Engineer: The starting design is a helical minibinder against the ribosomal silencing factor RsfS from Bacillota. How does it sit?

Target sequence: MTALELAGKIVSCIDAKKGEDIKLLDVHDRTTLCDYFVIASGSSTPQLRAMADEIDEKLSELGIDARRREGWETADWLLLDYETVIVHLFRGEVREFYSLERLWRDAQEVDISNMVKPN

Starting binder sequence: MSLKEKIKREIEKAETYDDLAKVLFAAVPRFGALYFAGKISKEFVERLKEVYKRAEEKNEKGTGSLEELKEDKREARRILSSN

In silico complex, binder last:
Amino acid sequence: MTALELAGKIVSCIDAKKGEDIKLLDVHDRTTLCDYFVIASGSSTPQLRAMADEIDEKLSELGIDARRREGWETADWLLLDYETVIVHLFRGEVREFYSLERLWRDAQEVDISNMVKPN
Amino acid sequence: MSLKEKIKREIEKAETYDDLAKVLFAAVPRFGALYFAGKISKEFVERLKEVYKRAEEKNEKGTGSLEELKEDKREARRILSSN
């Protein structure tokens, strides 16, 4: 499974749990530590956990487990490390407060229209 | 090996601002998540983010001396050695 295919499945999992403002960033030229970031917002800690659980479950069915998982103590910012793809799930106010997207603003954004459900 | 020790070793290997920026690009958000988990201070993440911003700016402009690089590497490693 390619890194892009993995990222696409992760995006689909987030969308299935109504994740907001989903972005897929190609960062292969910005770091050697992964190829993609997947970034999304949720409105509540239960929703963030639901998105992470969906990712965990669907990828585990394919024999793929996260190398590391961080942030579950407060669930304001969850990080899932799938080696080639790093997933960042934020409660919305956390995403705006720290403006981490300003650090990533020059990264190439991948079109995800084929990874999410049509309206 | 702890995340801090791993990142310090990657910083030591950096020979250019491109190398340093690439390490910090991935490291800052990981420590951001740890701050929100209550495991490290806000100041830790803000200081590391400042070093990343300087490194990225110098890399983008093609500026920065070897001495400036060494100083920025030392600052980042000092931050990572704090509790």

Analyst: Every structure and outcome here is computed, not measured. The binder's second helix lies across the target's strands and loops. Along it, Phe25 packs on target Val27, Phe37 and Trp104, while Pro29, Ala33 and Phe36 gather around target Trp77. The third helix reaches target Phe97, Tyr98 and Leu103. Each design is compared with the parent, the best binder up to that point.

Engineer: If we swap in Lys39Arg, does the binder hold onto the target any differently?

Analyst: Not really; the predicted hold is about the same. In this binder loop, lysine and arginine both form a salt bridge with target Glu73, so either positive side chain seems to serve. The parent keeps lysine.

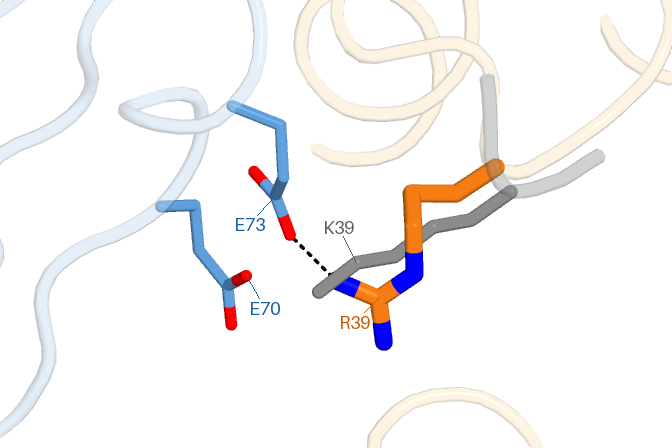
Lys39Arg near target Glu70 and Glu73, with the old side chain gray, the new one orange and target residues blue. Throughout, dashed lines are the polar contacts of just the one model drawn; the discussion ignores those that don't recur across predictions.

Engineer: Is complex formation favoured or disfavoured by Tyr35Phe?

Analyst: Neither, in the prediction. Tyr35, in helix two, packs on target Tyr98, whereas phenylalanine only grazes Phe97 and Tyr98. Target Glu70 also switches its salt bridge from binder Arg30 to Lys39. The hydroxyl appears dispensable, but removing it gains nothing, so tyrosine stays.

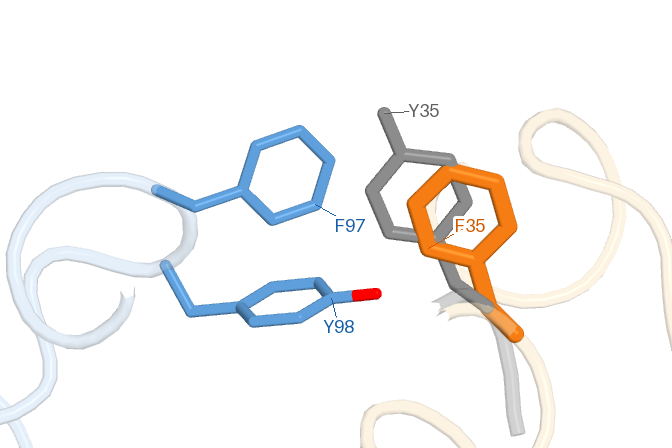
Tyr35Phe with target Phe97 and Tyr98.

Engineer: Does the binder bind better with Phe25Trp?

Analyst: No, it is predicted to bind worse. Phe25 nestles among target Val27, Arg30, Thr31, Phe37 and Trp104. With tryptophan, the binder has no reliable placement, perhaps because the double ring is too large for that pocket.

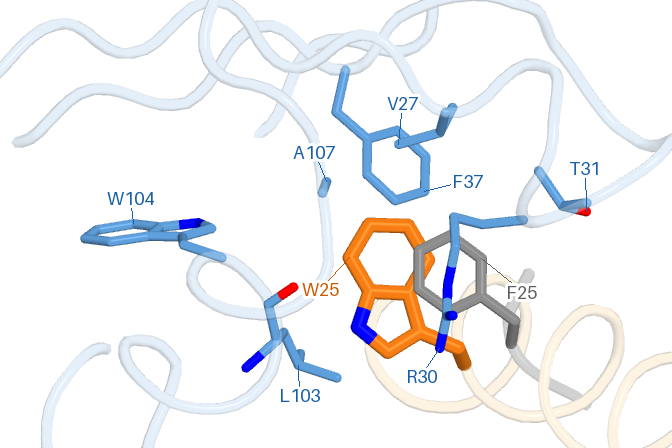
Phe25Trp among target Val27, Arg30, Thr31, Phe37, Leu103, Trp104 and Ala107.

Engineer: Up, down or flat: binding after Val28Met + Gly32Asn + Ala33Pro + Tyr52His?

Analyst: Predicted binding is down. In the parent, Val28 and Gly32 brush target Leu103 and Trp77 respectively, Ala33 packs on Trp77, and Tyr52 contacts target Arg30 and Leu103. The variant's position is uncertain. A new proline could distort helix two, but no edit can be singled out.

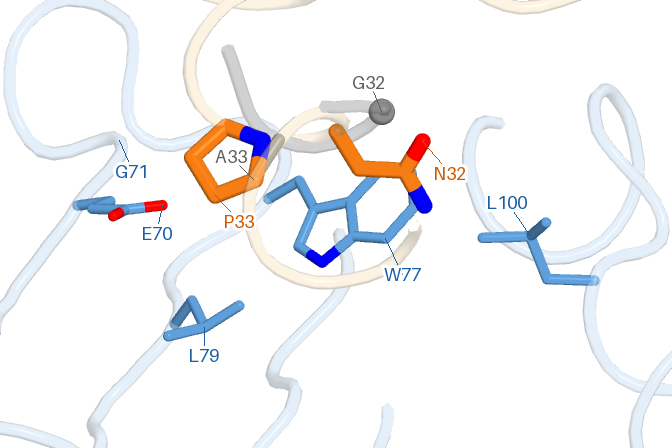
Ala33Pro and Gly32Asn laid onto the parent's pose, near target Glu70, Trp77, Leu79 and Leu100.

Engineer: How would Ala26Asp + Arg30Phe + Tyr35Leu + Phe36Tyr change engagement with the target?

Analyst: They weaken predicted engagement, leaving no dependable pose. All four lie in helix two. Aspartate brings a charge where Ala26 packs on target Thr31 and Leu33, and Arg30Phe removes the charge paired with target Glu70 and Asp81. The other two alter rings that pack on target Tyr98. Any of these might contribute.

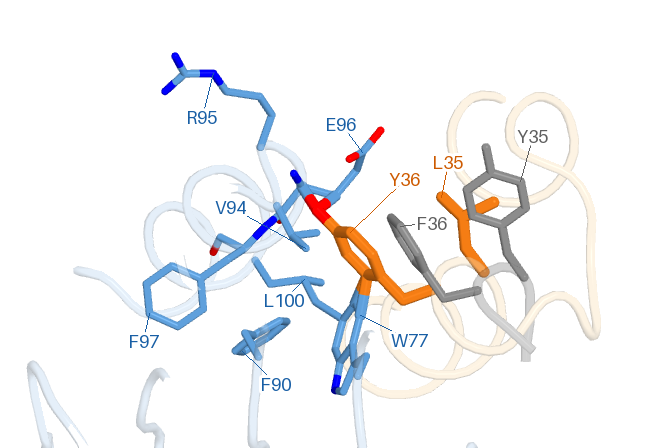
Phe36Tyr and Tyr35Leu with target Trp77, Phe90, Val94, Phe97 and neighbours.

Engineer: With Gly32Gln alone, does the hold change?

Analyst: Yes, the binder is predicted to lose hold. Gly32 lightly touches target Trp77, and the glutamine variant cannot be placed with confidence. Since the asparagine variant also fared worse, I infer that the helix passes too close here for a sizeable side chain.

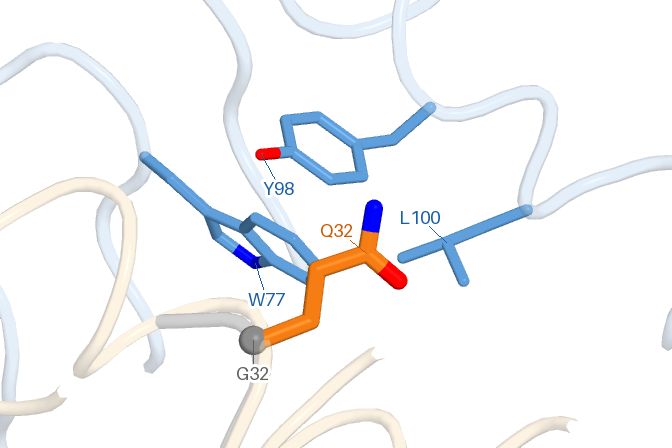
Gly32Gln laid onto the parent's pose, beside target Trp77, Tyr98 and Leu100.

Engineer: Is complex formation favoured by Lys6Arg + Ala33Val + Lys53Asp?

Analyst: Favoured, by the prediction, and this becomes the parent. Where Ala33 reaches only target Trp77, valine also packs on Glu70 and Leu79. In helix one, Lys6 lies near the like charges of target Arg67 and Arg68, and Arg6 near only Arg67. Position 53, in helix three, gives up a faint touch on target Leu103. Target Glu70 again trades binder Arg30 for Lys39. Valine filling spare room is a plausible explanation, though the edits arrive together.

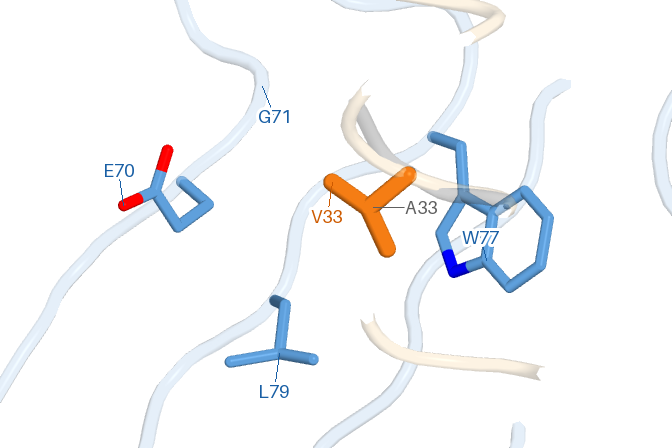
Ala33Val with target Glu70, Gly71, Trp77 and Leu79.

Engineer: Does Ala37Met make it bind better?

Analyst: No, predicted binding is worse. Ala37, late in helix two, skims the target loop at Gly71, Glu73 and Thr74. Methionine packs on Gly71 and Glu73, but binder Lys39 loses its salt bridge to target Glu70. The added bulk may cost more than its packing returns.

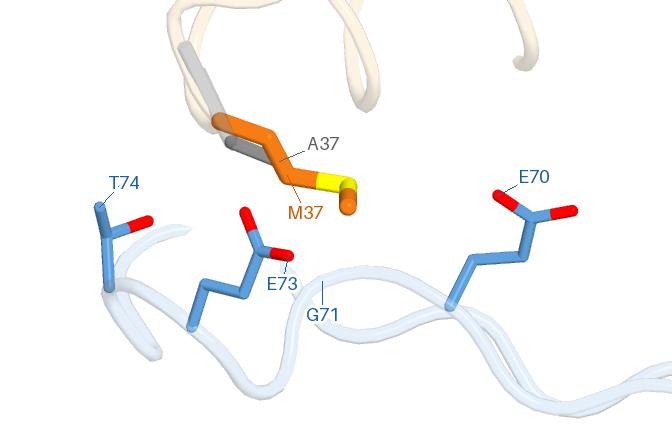
Ala37Met beside target Glu70, Gly71, Glu73 and Thr74.

Engineer: Up, down or flat after Val33Tyr?

Analyst: Sharply down, in the prediction. Valine fits against target Glu70, Trp77 and Leu79, while tyrosine yields no trustworthy pose. The space probably takes a small branched group but not an aromatic ring.

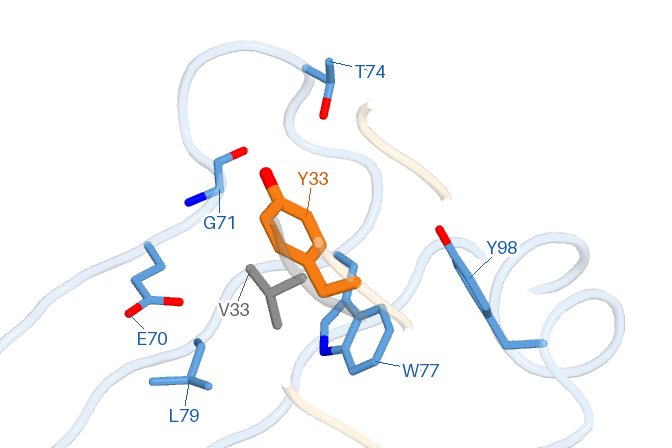
Val33Tyr with target Glu70, Trp77, Leu79 and neighbours.

Engineer: What do Arg6Leu + Arg30Tyr + Phe36Met + Glu46Asp do to engagement?

Analyst: They strengthen predicted engagement, and all four carry forward. Binder Arg30 has a salt bridge to target Asp81 but sits near the like charge of Arg68. Tyrosine instead packs on target Arg68, Leu79, Asp81 and Ile86, and hydrogen-bonds to Asp81. Leu6 has no lasting contact, removing the charge near target Arg67. Met36 keeps the packing on target Trp77, Val94 and Phe97 but loses a backbone hydrogen bond to Thr74. In helix three, position 46 goes from packing on target Tyr98 to hydrogen-bonding with it. Relief of repulsion may help, but this design cannot apportion credit.

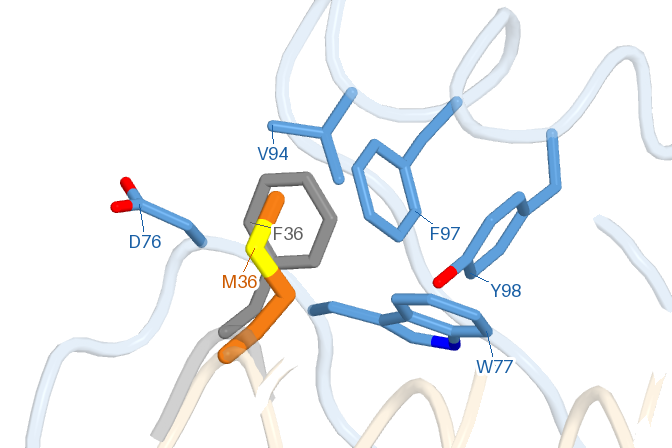
Phe36Met with target Asp76, Trp77, Val94, Phe97 and Tyr98.

Engineer: Does the hold differ with Ala21Ser + Lys22Arg + Tyr30Phe + Lys49His?

Analyst: Yes, the predicted hold is far weaker. Phe30 still packs on target Leu79 and Ile86 but loses Arg68 and Asp81, including the hydrogen bond. Ser21 drops a slight contact with target Arg30, and binder Tyr35 and Met36 stop packing on target Phe97. New contacts do not compensate: Arg22 adds target Asp29, while His49 and Asp53 engage target Arg102. The missing hydroxyl is one suspect among several.

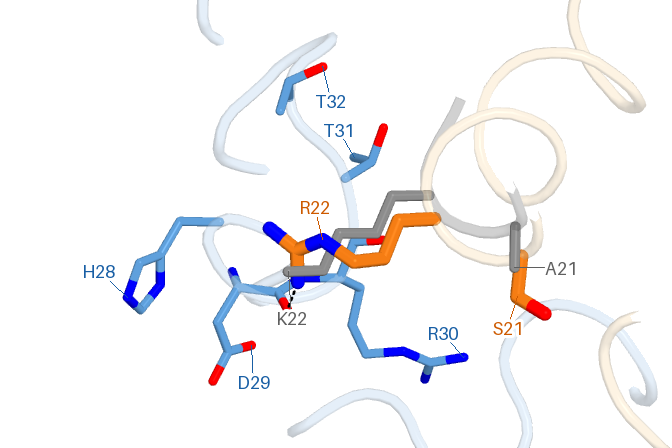
Lys22Arg and Ala21Ser beside target His28, Asp29, Arg30, Thr31 and Thr32.

Engineer: Is complex formation favoured or disfavoured by Met36Phe?

Analyst: It is predicted to be favoured, giving a new parent. Both side chains pack on target Trp77, Val94 and Phe97, but phenylalanine restores the backbone hydrogen bond to Thr74. Binder Asp46 gains a backbone hydrogen bond with target Tyr98, although Lys42 leaves target Phe97. A rigid ring probably seats better among these aromatics than flexible methionine does.

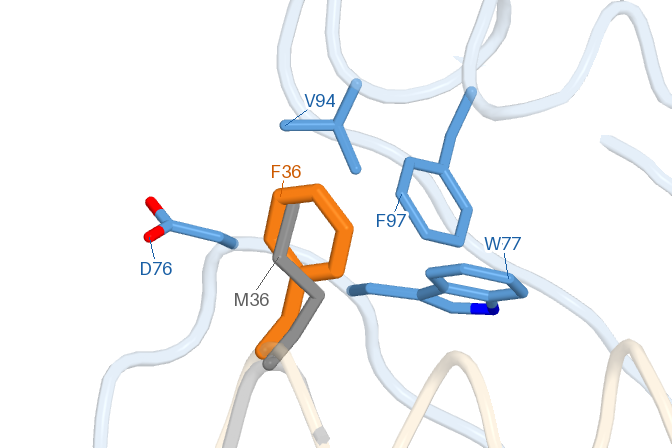
Met36Phe with target Asp76, Trp77, Val94 and Phe97.

Engineer: Is binding better with Leu6Arg?

Analyst: Yes, predicted binding is better, and the parent takes this edit. Leucine only brushes target Arg68, while arginine forms a salt bridge with Asp81. Helix one also gains packing: Leu3 on target Leu79 and Ile86, and Ile7 on target Leu33. Some contacts lapse, including binder Tyr30 on target Arg68. Arginine here previously sat near a like charge, so perhaps replacing binder Arg30 frees target Asp81 to pair with it.

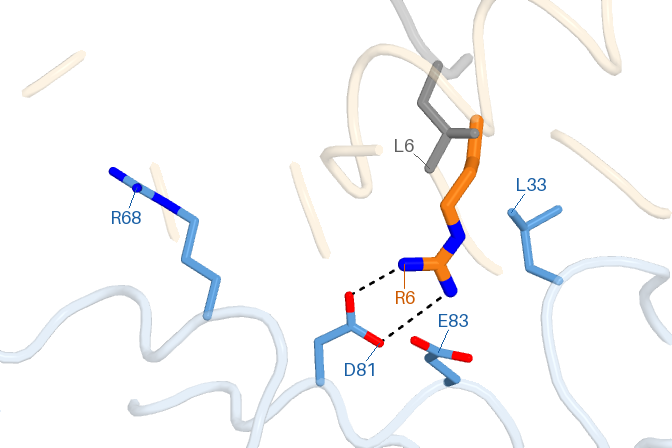
Leu6Arg with target Leu33, Arg68, Asp81 and Glu83.

Engineer: Up, down or flat with Phe25Glu?

Analyst: Predicted binding is far down. Glutamate makes a salt bridge with target Arg30 and still touches Leu103, but abandons the packing on Val27, Thr31, Phe37 and Trp104. Nearby, binder Lys22 loses target Thr31, and Ala26 loses target Leu33. A charge pair seems a poor substitute for filling this largely hydrophobic pocket.

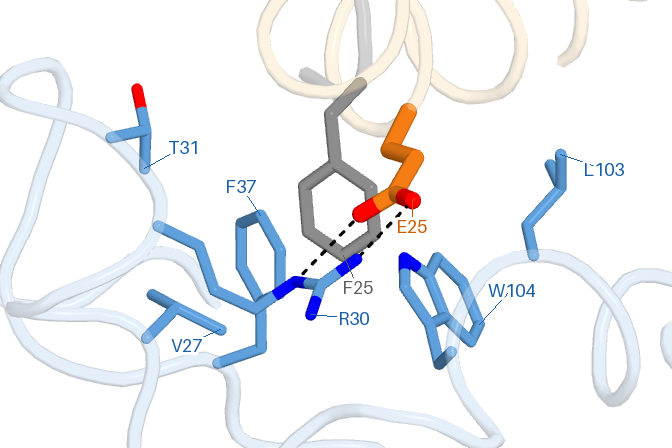
Phe25Glu among target Val27, Arg30, Thr31, Phe37, Leu103 and Trp104.

Engineer: How would Met1Glu + Tyr30Phe + Leu34Pro + Lys39Leu change engagement?

Analyst: They greatly weaken predicted engagement, and no convincing pose emerges. In the parent, Met1 and Leu34 are marginal contacts, Tyr30 packs on target Leu79, and Lys39 pairs with target Glu70 and Glu73. Losing those salt bridges or putting proline into helix two could each hurt, but the effects are inseparable.

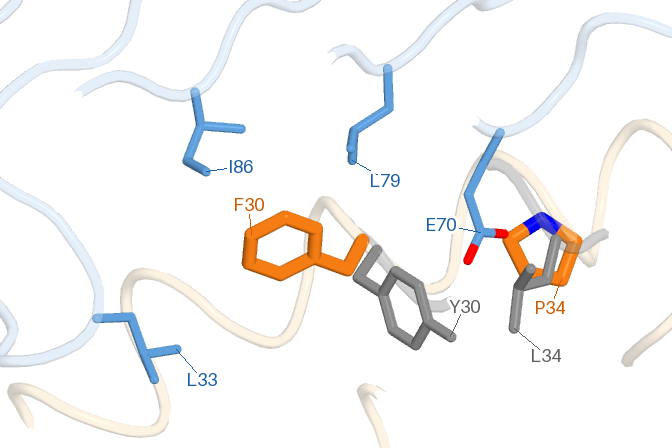
Tyr30Phe and Leu34Pro near target Leu33, Glu70, Leu79 and Ile86.

Engineer: And with Pro29Met + Val33Tyr + Lys39Asn, does the hold change?

Analyst: Yes, the predicted hold falls steeply, with no settled placement. The edits replace Pro29 against target Trp77 and Trp104, the close-fitting Val33, and the charge facing target Glu70 and Glu73. Val33Tyr was very damaging by itself, so this says little about the other two.

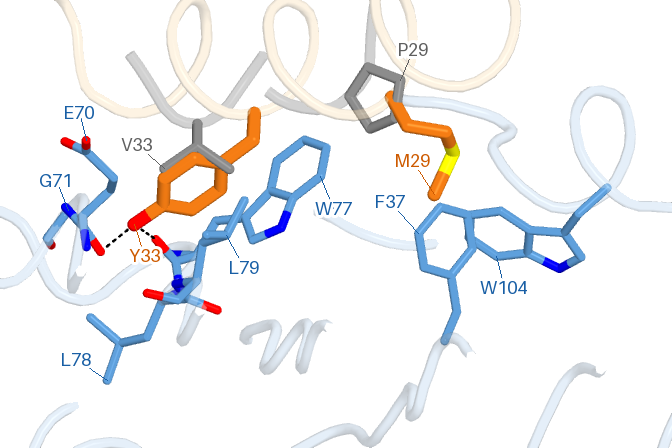
Val33Tyr and Pro29Met near target Phe37, Glu70, Trp77, Leu79 and Trp104.

Engineer: Which design is best overall?

Analyst: The one reached with Leu6Arg. Relative to the start it carries Lys6Arg + Arg30Tyr + Ala33Val + Glu46Asp + Lys53Asp. Its predicted binding is far better, and its modelled interface is confident.

Final binder sequence: MSLKERIKREIEKAETYDDLAKVLFAAVPYFGVLYFAGKISKEFVDRLKEVYDRAEEKNEKGTGSLEELKEDKREARRILSSN

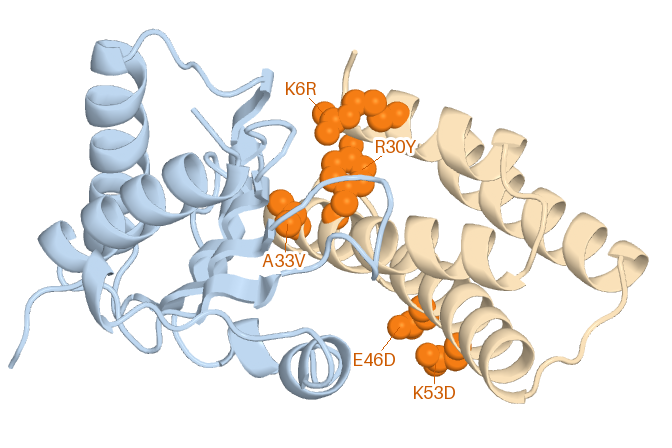
The final complex, with the target pale blue, the binder pale orange and side chains that differ from the start as orange spheres.

Engineer: So what does this target want from a binder?

Analyst: The predictions favour a closely fitted second helix, with phenylalanine at binder position 25 in the pocket around target Phe37 and Trp104, and at 36 against target Trp77, Val94 and Phe97. Between them, the best design has compact residues facing target Trp77: Pro29, Gly32 and Val33.

At the edges, they favour binder Arg6 pairing with target Asp81, and either lysine or arginine at 39 facing target Glu73. Binder Tyr30 on target Leu79 and Asp46 at target Tyr98 are favoured as a pair, with their separate contributions unresolved.

They disfavour tryptophan or glutamate at binder position 25, methionine at 36, and added bulk such as glutamine at 32, tyrosine at 33 or methionine at 37. New prolines in helix two and loss of the charge at 39 also look risky, though both appear only alongside other edits.